# Designing a minibinder for a DUF985 domain-containing protein

The target is a DUF985 domain-containing protein.

Target sequence: MHPKAHRLIDEFRLQPHPEGGWYRETYRSPDRVTTARGTVRSATTSIYFLLTSDRFSAFHRLESDETWHFYRGDDVTVELIAPSGIHEARRLGAAEMLQTTIPGATYFAAHVDAPDGYALVGCDVAPGFEFADFQLTTRSMLTAAYPQYGPLIARYTR

Starting binder: NAERIRELVAEVKAIKESGERSPAVGGEMPALFAEIQRLLNERIEASGAVVTEEQMALNKRMLDLLDEGDEEAFNRILAAQ

The predicted pose of the binder on its target:
């Protein structure tokens, strides 16, 4: 693990995330909203999220929109597969995009571009995040649904 | 491993009854939800099937029931699989 990543984990009191990487919730709105699906959620939630080159964020899907904000480190590539099946790559970094929003119901994954690096980002989810909304995919499911993206899927599934 | 899934569901219920927040707050809850999802998918794949969008939607409904504290409804759906 990158030496600066160890310091950031300690400094920001980060813990492991099931998708990969490290996180800590920094804000959860006391305001409650009813989503379009009829569920009740916080109006918004925010986290720090840390990723290192020896990890990746595995393909997953949320019901809500998630906005990524680049804070520091190396560039991050976010891979998106829209509900339509269209694949897109977005690159965050100091000289790249500083923020991007992943719409709800999008499968997405991420990695740090540098071979020995790290990145610290903020992730805002609105309506707010619950792990009940967080869906990890399987390699077999994604490969069956999107056979044209076999190598991409293999890279970002366990 | 329906029995293992039921054990994890009972752990989630116990944590929620103790007053601990949902997985987004931290603690054991994120790992429990992730493991339940993994086992649900593993059962489907072990039968020779592929996890479909329909199965993902059913899994999401089951996770919503768990988040709402409705262990009984969760287990009824699990038993029907």
């Amino acid at each position: 693990m990158h030496p600066k990543a160890h310091r950031l984990i300690d400094e920001f009191r980060l813990q492991p995330h099931p998708e990969g990487g490290w996180y800590r919730e920094t804000y959860r709105s006391p305001d409650r909203v009813t989503t379009a699906r009829g569920t009740v959620r916080s109006a918004t939630t925010s986290i720090y999220f840390l990723l290192t080159s020896d990890r990746f964020s595995a393909f997953h899907r949320l019901e809500s929109d998630e906005t990524w904000h680049f804070y520091r480190g190396d560039d991050v590539t976010v891979e998106l597969i829209a509900p339509s099946g269209i694949h897109e790559a977005r690159r965050l970094g100091a000289a790249e995009m500083l923020q991007t929003t992943i719409p709800g119901a999008t499968y997405f994954a991420a990695h740090v571009d540098a071979p020995d690096g790290y990145a610290l980002v903020g992730c805002d989810v609105a309506p707010g995040f619950e792990f009940a909304d967080f869906q990890l995919t399987t390699r077999s499911m994604l490969t069956a649904a999107y056979p044209q993206y076999g190598p991409l899927i293999a890279r970002y599934t366990r | 491993n329906a029995e293992r899934i039921r054990e994890l569901v009972a752990e989630v219920k116990a944590i929620k009854e103790s007053g601990e927040r949902s997985p987004a707050v931290g603690g054991e809850m994120p790992a429990l939800f992730a493991e339940i999802q993994r086992l649900l998918n593993e059962r489907i794949e072990a039968s020779g099937a592929v996890v479909t969008e329909e199965q993902m939607a059913l899994n999401k409904r089951m996770l919503d029931l768990l988040d709402e504290g409705d262990e009984e409804a969760f287990n009824r759906i699990l038993a029907a699989q």

Every structure and outcome here comes from prediction, and none has been measured.

## Helix 3 and the loop before it

Problem: The starting binder, our first template, has no reliable pose, so its contacts are unknown. What does D64->K, a charge reversal on its helix 3, do?

Solution: The mutant is less likely to bind, by the model. It also lacks a dependable pose, so contacts cannot explain the drop.

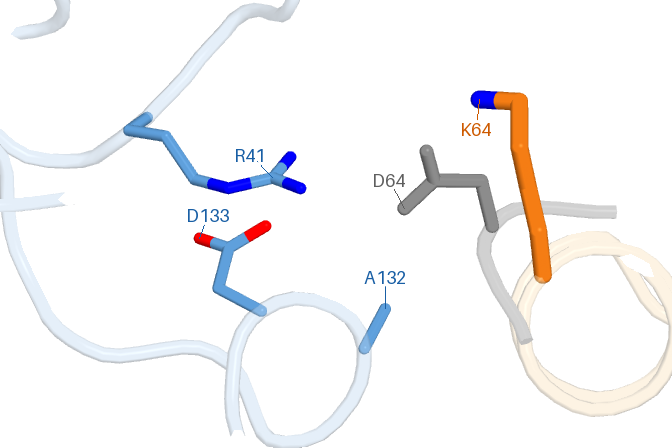
D64->K near target R41, A132 and D133, with the old side chain in gray, the new one in orange and the target's residues in blue. These views use one predicted model apiece and draw its polar contacts as dashes; some don't hold up in repeat predictions, and the text doesn't count them.

Problem: What about D64->E, which keeps the charge and lengthens the side chain?

Solution: The score is about level, and the pose stays uncertain. Together, these two mutants hint that the position prefers an acid.

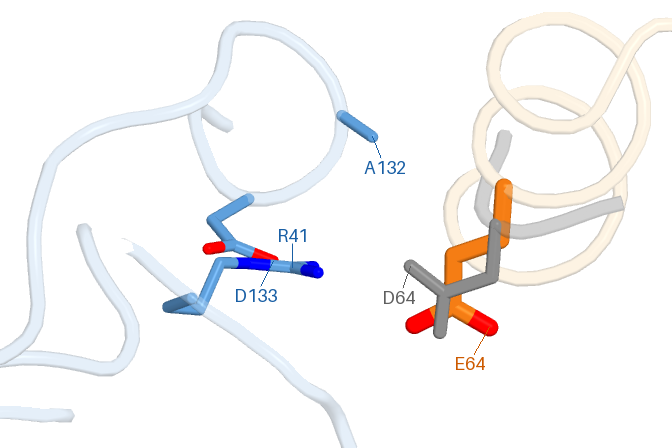
D64->E with target R41, A132 and D133.

Problem: Binder V51, in the loop before helix 3, has no known partner either. How does V51->Y fare?

Solution: Predicted binding hardly changes. The tyrosine rests against target M141, but the contact brings no clear gain, and valine stays.

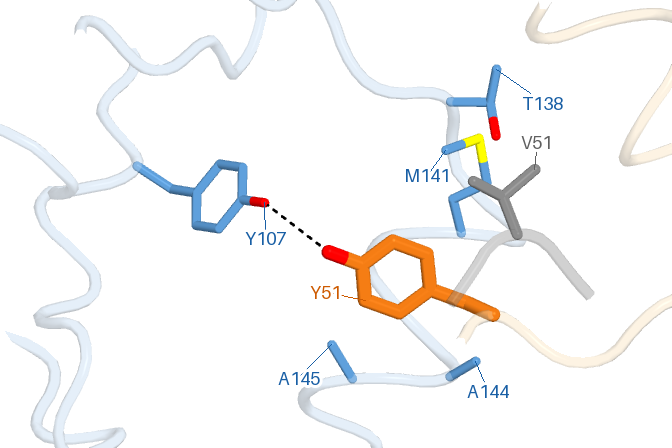
V51->Y with target Y107, T138, M141, A144 and A145.

Problem: D67->N replaces a helix 3 acid, also without known contacts, with its neutral amide. What follows?

Solution: The modelled interface improves, and D67->N enters the template. The binder now has a defined pose, with N67 against target A132. Dropping the charge may ease its approach to a surface that includes the acidic target E130.

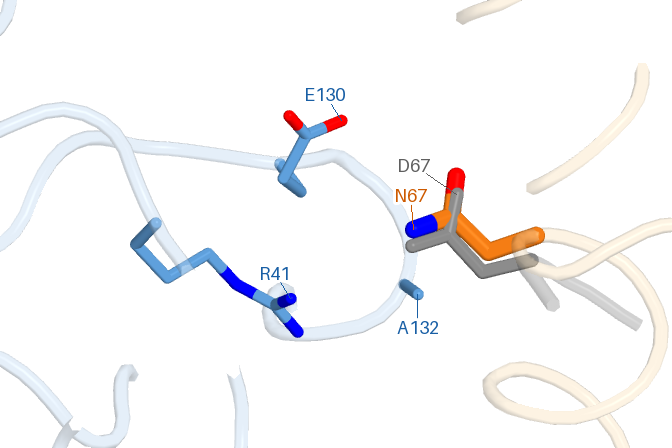
D67->N with target R41, E130 and A132.

## Edges of helices 2 and 3

Problem: Binder G26, early in helix 2, only grazes target Q15 and Y23. What happens with G26->Q?

Solution: The model sees little difference. The glutamine finds no lasting partner and probably faces solvent, so glycine remains.

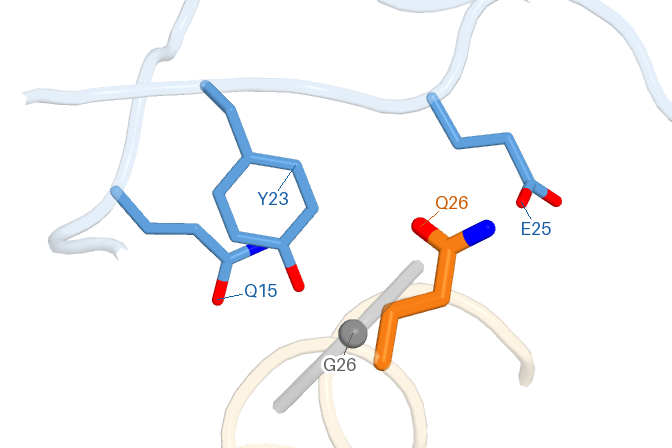
G26->Q with target Q15, Y23 and E25.

Problem: On helix 3, binder E53 forms a salt bridge with target R61, hydrogen-bonds to Y107 and lies against M141. How does the similarly shaped but neutral E53->Q compare?

Solution: This mutant is predicted to bind worse. Q53 merely brushes target Y107 and A145. An amide cannot form the salt bridge, and a new hydrogen bond from binder K60 to the backbone of target A132 apparently does not compensate.

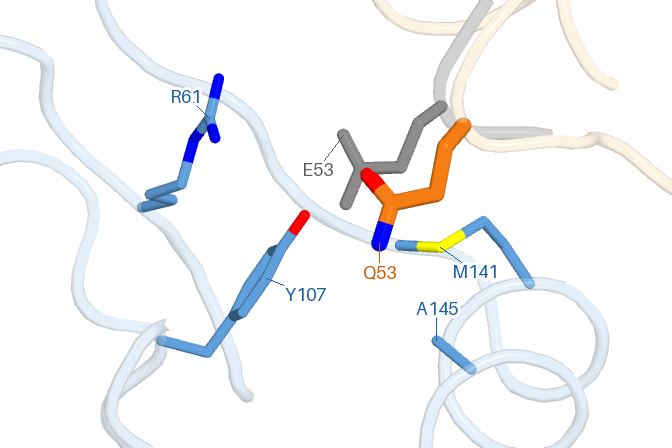
E53->Q with target R61, Y107, M141 and A145.

Problem: Binder A31, on helix 2, makes no consistent contact with the target. What does A31->Q change?

Solution: It is superior by the score, so the template becomes D67->N/A31->Q. Q31 hydrogen-bonds to the backbone of target P16, while binder G27 loses its backbone hydrogen bond to target Q15. The longer polar side chain probably helps by reaching a stretch of target that alanine cannot.

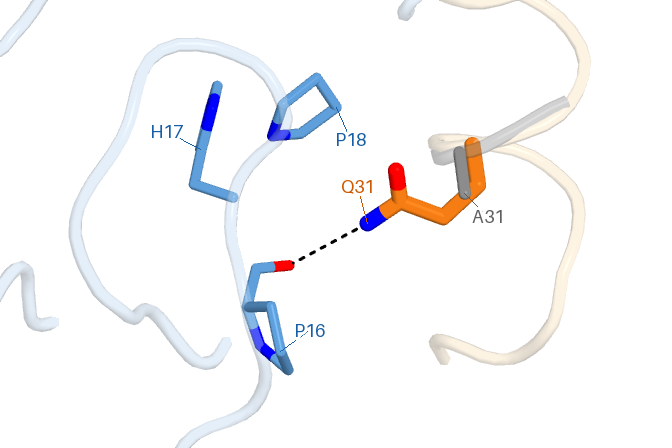
A31->Q with target P16, H17 and P18.

## Helix 3 facing target A132 and R61

Problem: Binder L63 sits against target A132. What is the effect of a larger, aromatic side chain, L63->F?

Solution: The modelled interface deteriorates. F63 still meets target A132, and binder Q37 and N41 pick up contacts with target Q135 and M141, respectively. However, binder E53 loses its bonds to target R61 and Y107, and binder M56 leaves target Q135. The bulky ring seems to shift the helix away from its other partners.

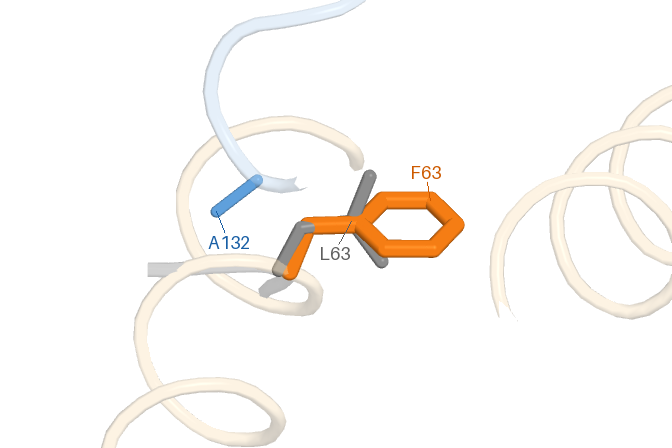
L63->F beside target A132.

Problem: And what if the same leucine on target A132 becomes proline, L63->P?

Solution: By the model, the mutant is far less likely to bind, and no reliable pose remains. Proline lacks the backbone NH that a helix uses for hydrogen bonding, so it probably distorts helix 3. The template keeps leucine.

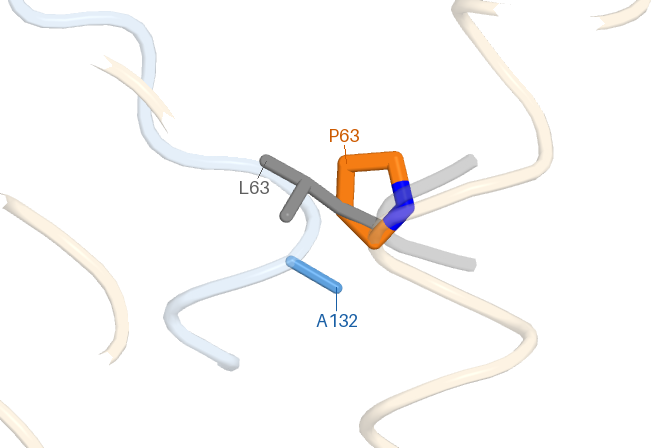
L63->P beside target A132.

Problem: E53->D keeps the binder's negative charge but shortens the side chain that meets target R61, Y107 and M141. How does it do?

Solution: The mutant is inferior by the score. D53 holds no stable contact with the target. Taken with the glutamine result, this suggests that the position needs both the charge and the reach of glutamate.

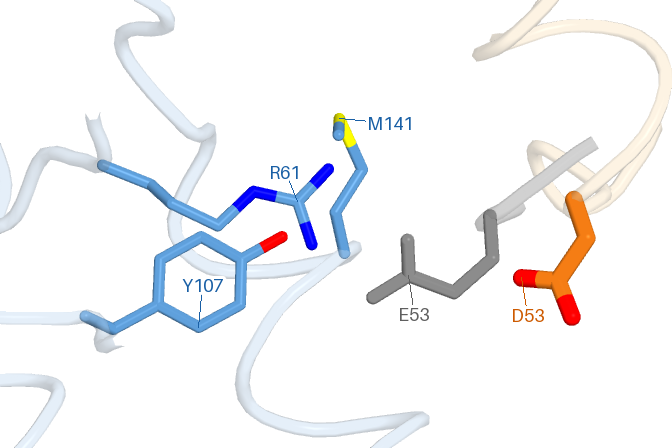
E53->D with target R61, Y107 and M141.

## Along helix 2 and across to target M141

Problem: Binder P23, at the start of helix 2, just skims target E130. What does an acid do here, P23->D?

Solution: Predicted binding stays about the same. D23 makes only a glancing contact, now with target E25. The position appears peripheral, and proline is retained.

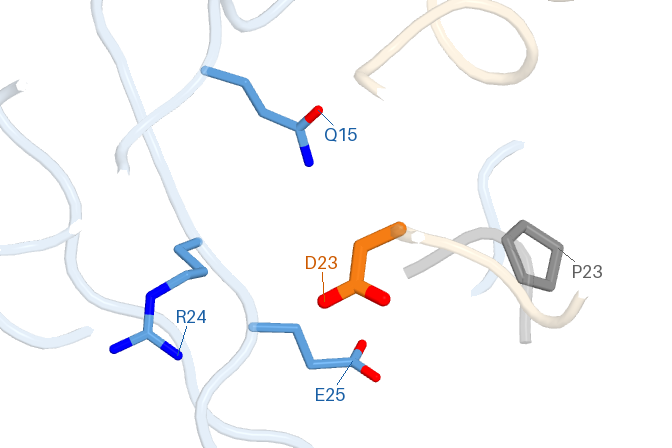
P23->D with target Q15, R24 and E25, the old binder laid onto the new pose.

Problem: Binder F33 nestles against target F131 and A132. How does the model respond to F33->D?

Solution: It predicts much worse binding and can no longer place the binder with confidence. A small, charged side chain is a poor match for this nonpolar patch, and losing the ring probably removes a central anchor.

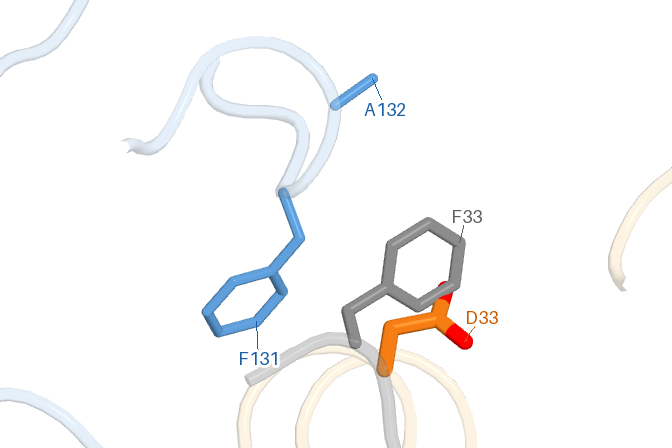
F33->D with target F131 and A132.

Problem: One turn earlier, binder P30 touches target P18 and F131. What comes of P30->F?

Solution: The modelled interface improves greatly, making the template D67->N/A31->Q/P30->F. F30 settles among target H17, P18, Y23, F129, F131 and F134. Binder P23, M29 and Q37 also gain contacts with target R24, F131 and L136, respectively. The ring likely fills an aromatic pocket that proline left mostly empty, and removing proline may also make the helix more regular.

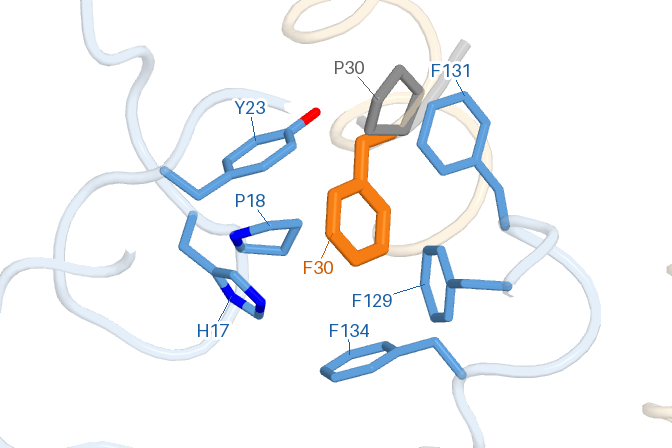
P30->F with target H17, P18, Y23, F129, F131 and F134.

Problem: Near the end of helix 2, binder E45 lies against target T138 and hydrogen-bonds to both T138 and S140. What does the charge reversal E45->K do?

Solution: Binding becomes less likely, by the model. K45 keeps only a faint contact with target S140. Glutamate can accept hydrogen bonds from threonine and serine hydroxyls, whereas lysine's charged amine can only donate, which plausibly explains the loss.

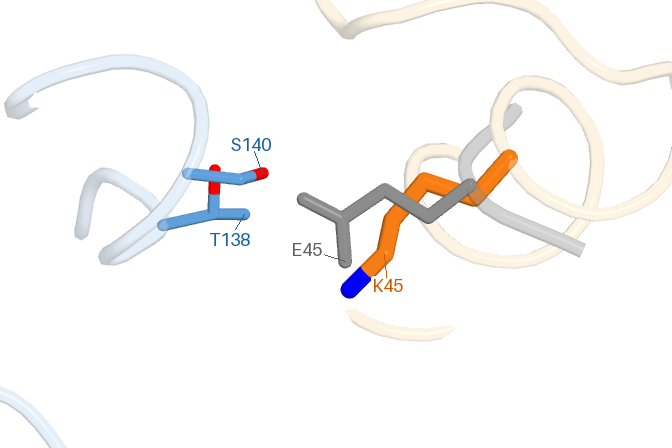
E45->K with target T138 and S140.

Problem: Binder F30 is surrounded by target H17, P18, Y23, F129, F131 and F134. How does a smaller, polar ring, F30->H, compare?

Solution: The score marks it as inferior. H30 keeps most of those neighbors and adds a hydrogen bond to target Y23, but no longer reaches F134. The pocket seems to value size and nonpolar surface above that bond.

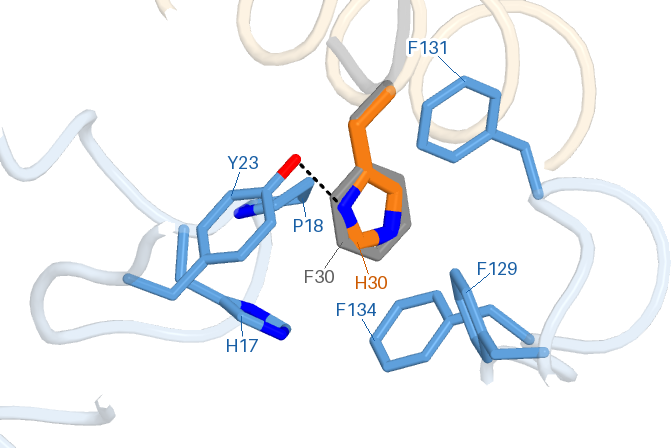
F30->H with target H17, P18, Y23, F129, F131 and F134.

Problem: Binder Q31 hydrogen-bonds to the backbone of target P16 and leans on P18. What happens with Q31->R?

Solution: The prediction is essentially unchanged, and glutamine stays. R31 loses the hydrogen bond and only lightly touches target P18, while binder P23 gains a contact with target Q15. That hydrogen bond therefore looks dispensable, and the contacts do not fully explain why both long residues do better than alanine.

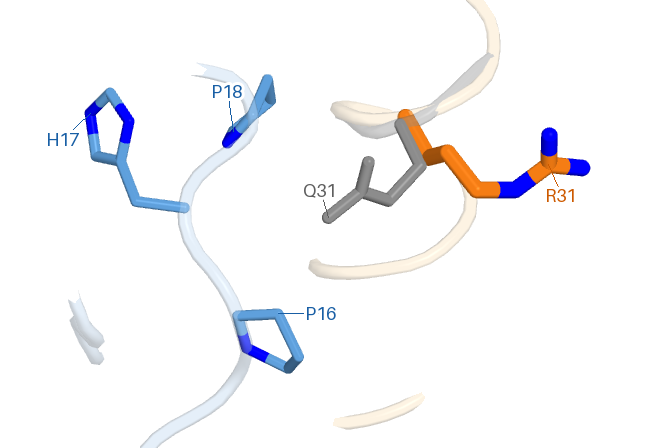
Q31->R with target P16, H17 and P18.

Problem: On helix 3, binder M56 lies across target Q135 and M141. What does trimming it, M56->S, do?

Solution: The modelled interface holds roughly steady. S56 keeps just a slight contact with target M141, so the methionine's packing appears to contribute little. The template is unchanged.

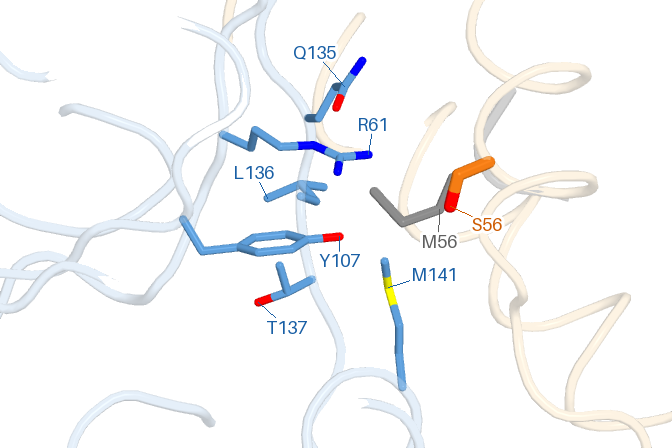
M56->S with target R61, Y107, Q135, L136, T137 and M141.

## What this target wants

The best design is D67->N/A31->Q/P30->F. It has a confidently modelled interface and is predicted to bind far better than the starting binder.

Final binder: NAERIRELVAEVKAIKESGERSPAVGGEMFQLFAEIQRLLNERIEASGAVVTEEQMALNKRMLDLLNEGDEEAFNRILAAQ

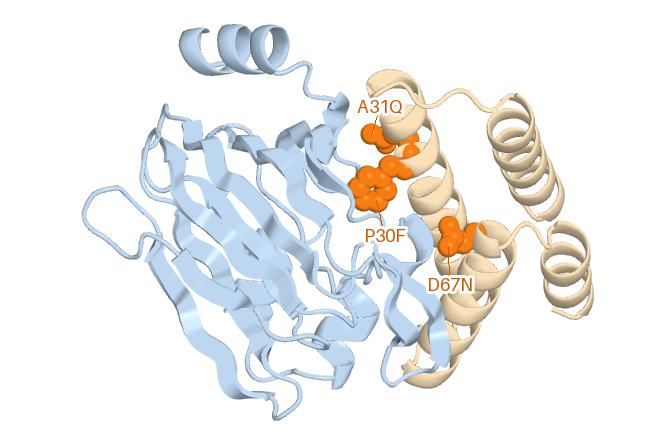
The final complex, with the target in pale blue, the binder in pale orange and the side chains that differ from the start as orange spheres.

Above all, the predictions favor large nonpolar rings on binder helix 2: F30 in the pocket lined by target H17, P18, Y23, F129, F131 and F134, and F33 on target F131 and A132. On helix 3, they favor leucine at 63 and neutral asparagine over aspartate at 67, both against target A132.

Around this core, they favor acids in specific places on the binder. E53 reaches target R61 and Y107, and E45 meets target T138 and S140. D64 forms a salt bridge with target R41 in the final model, which may explain why glutamate fares better there than lysine. The model also pairs binder R38 with target E19 and binder K60 with target D133, though neither position is varied.

Binder position 31 does better with a long polar residue, glutamine or arginine, than with alanine. Positions 23, 26, 51 and 56 tolerate the single substitution tried at each. The predictions argue against proline or histidine at 30, a shorter or neutral side chain at 53, lysine at 45 or 64, and phenylalanine at 63. They argue most strongly against aspartate at 33 and proline at 63.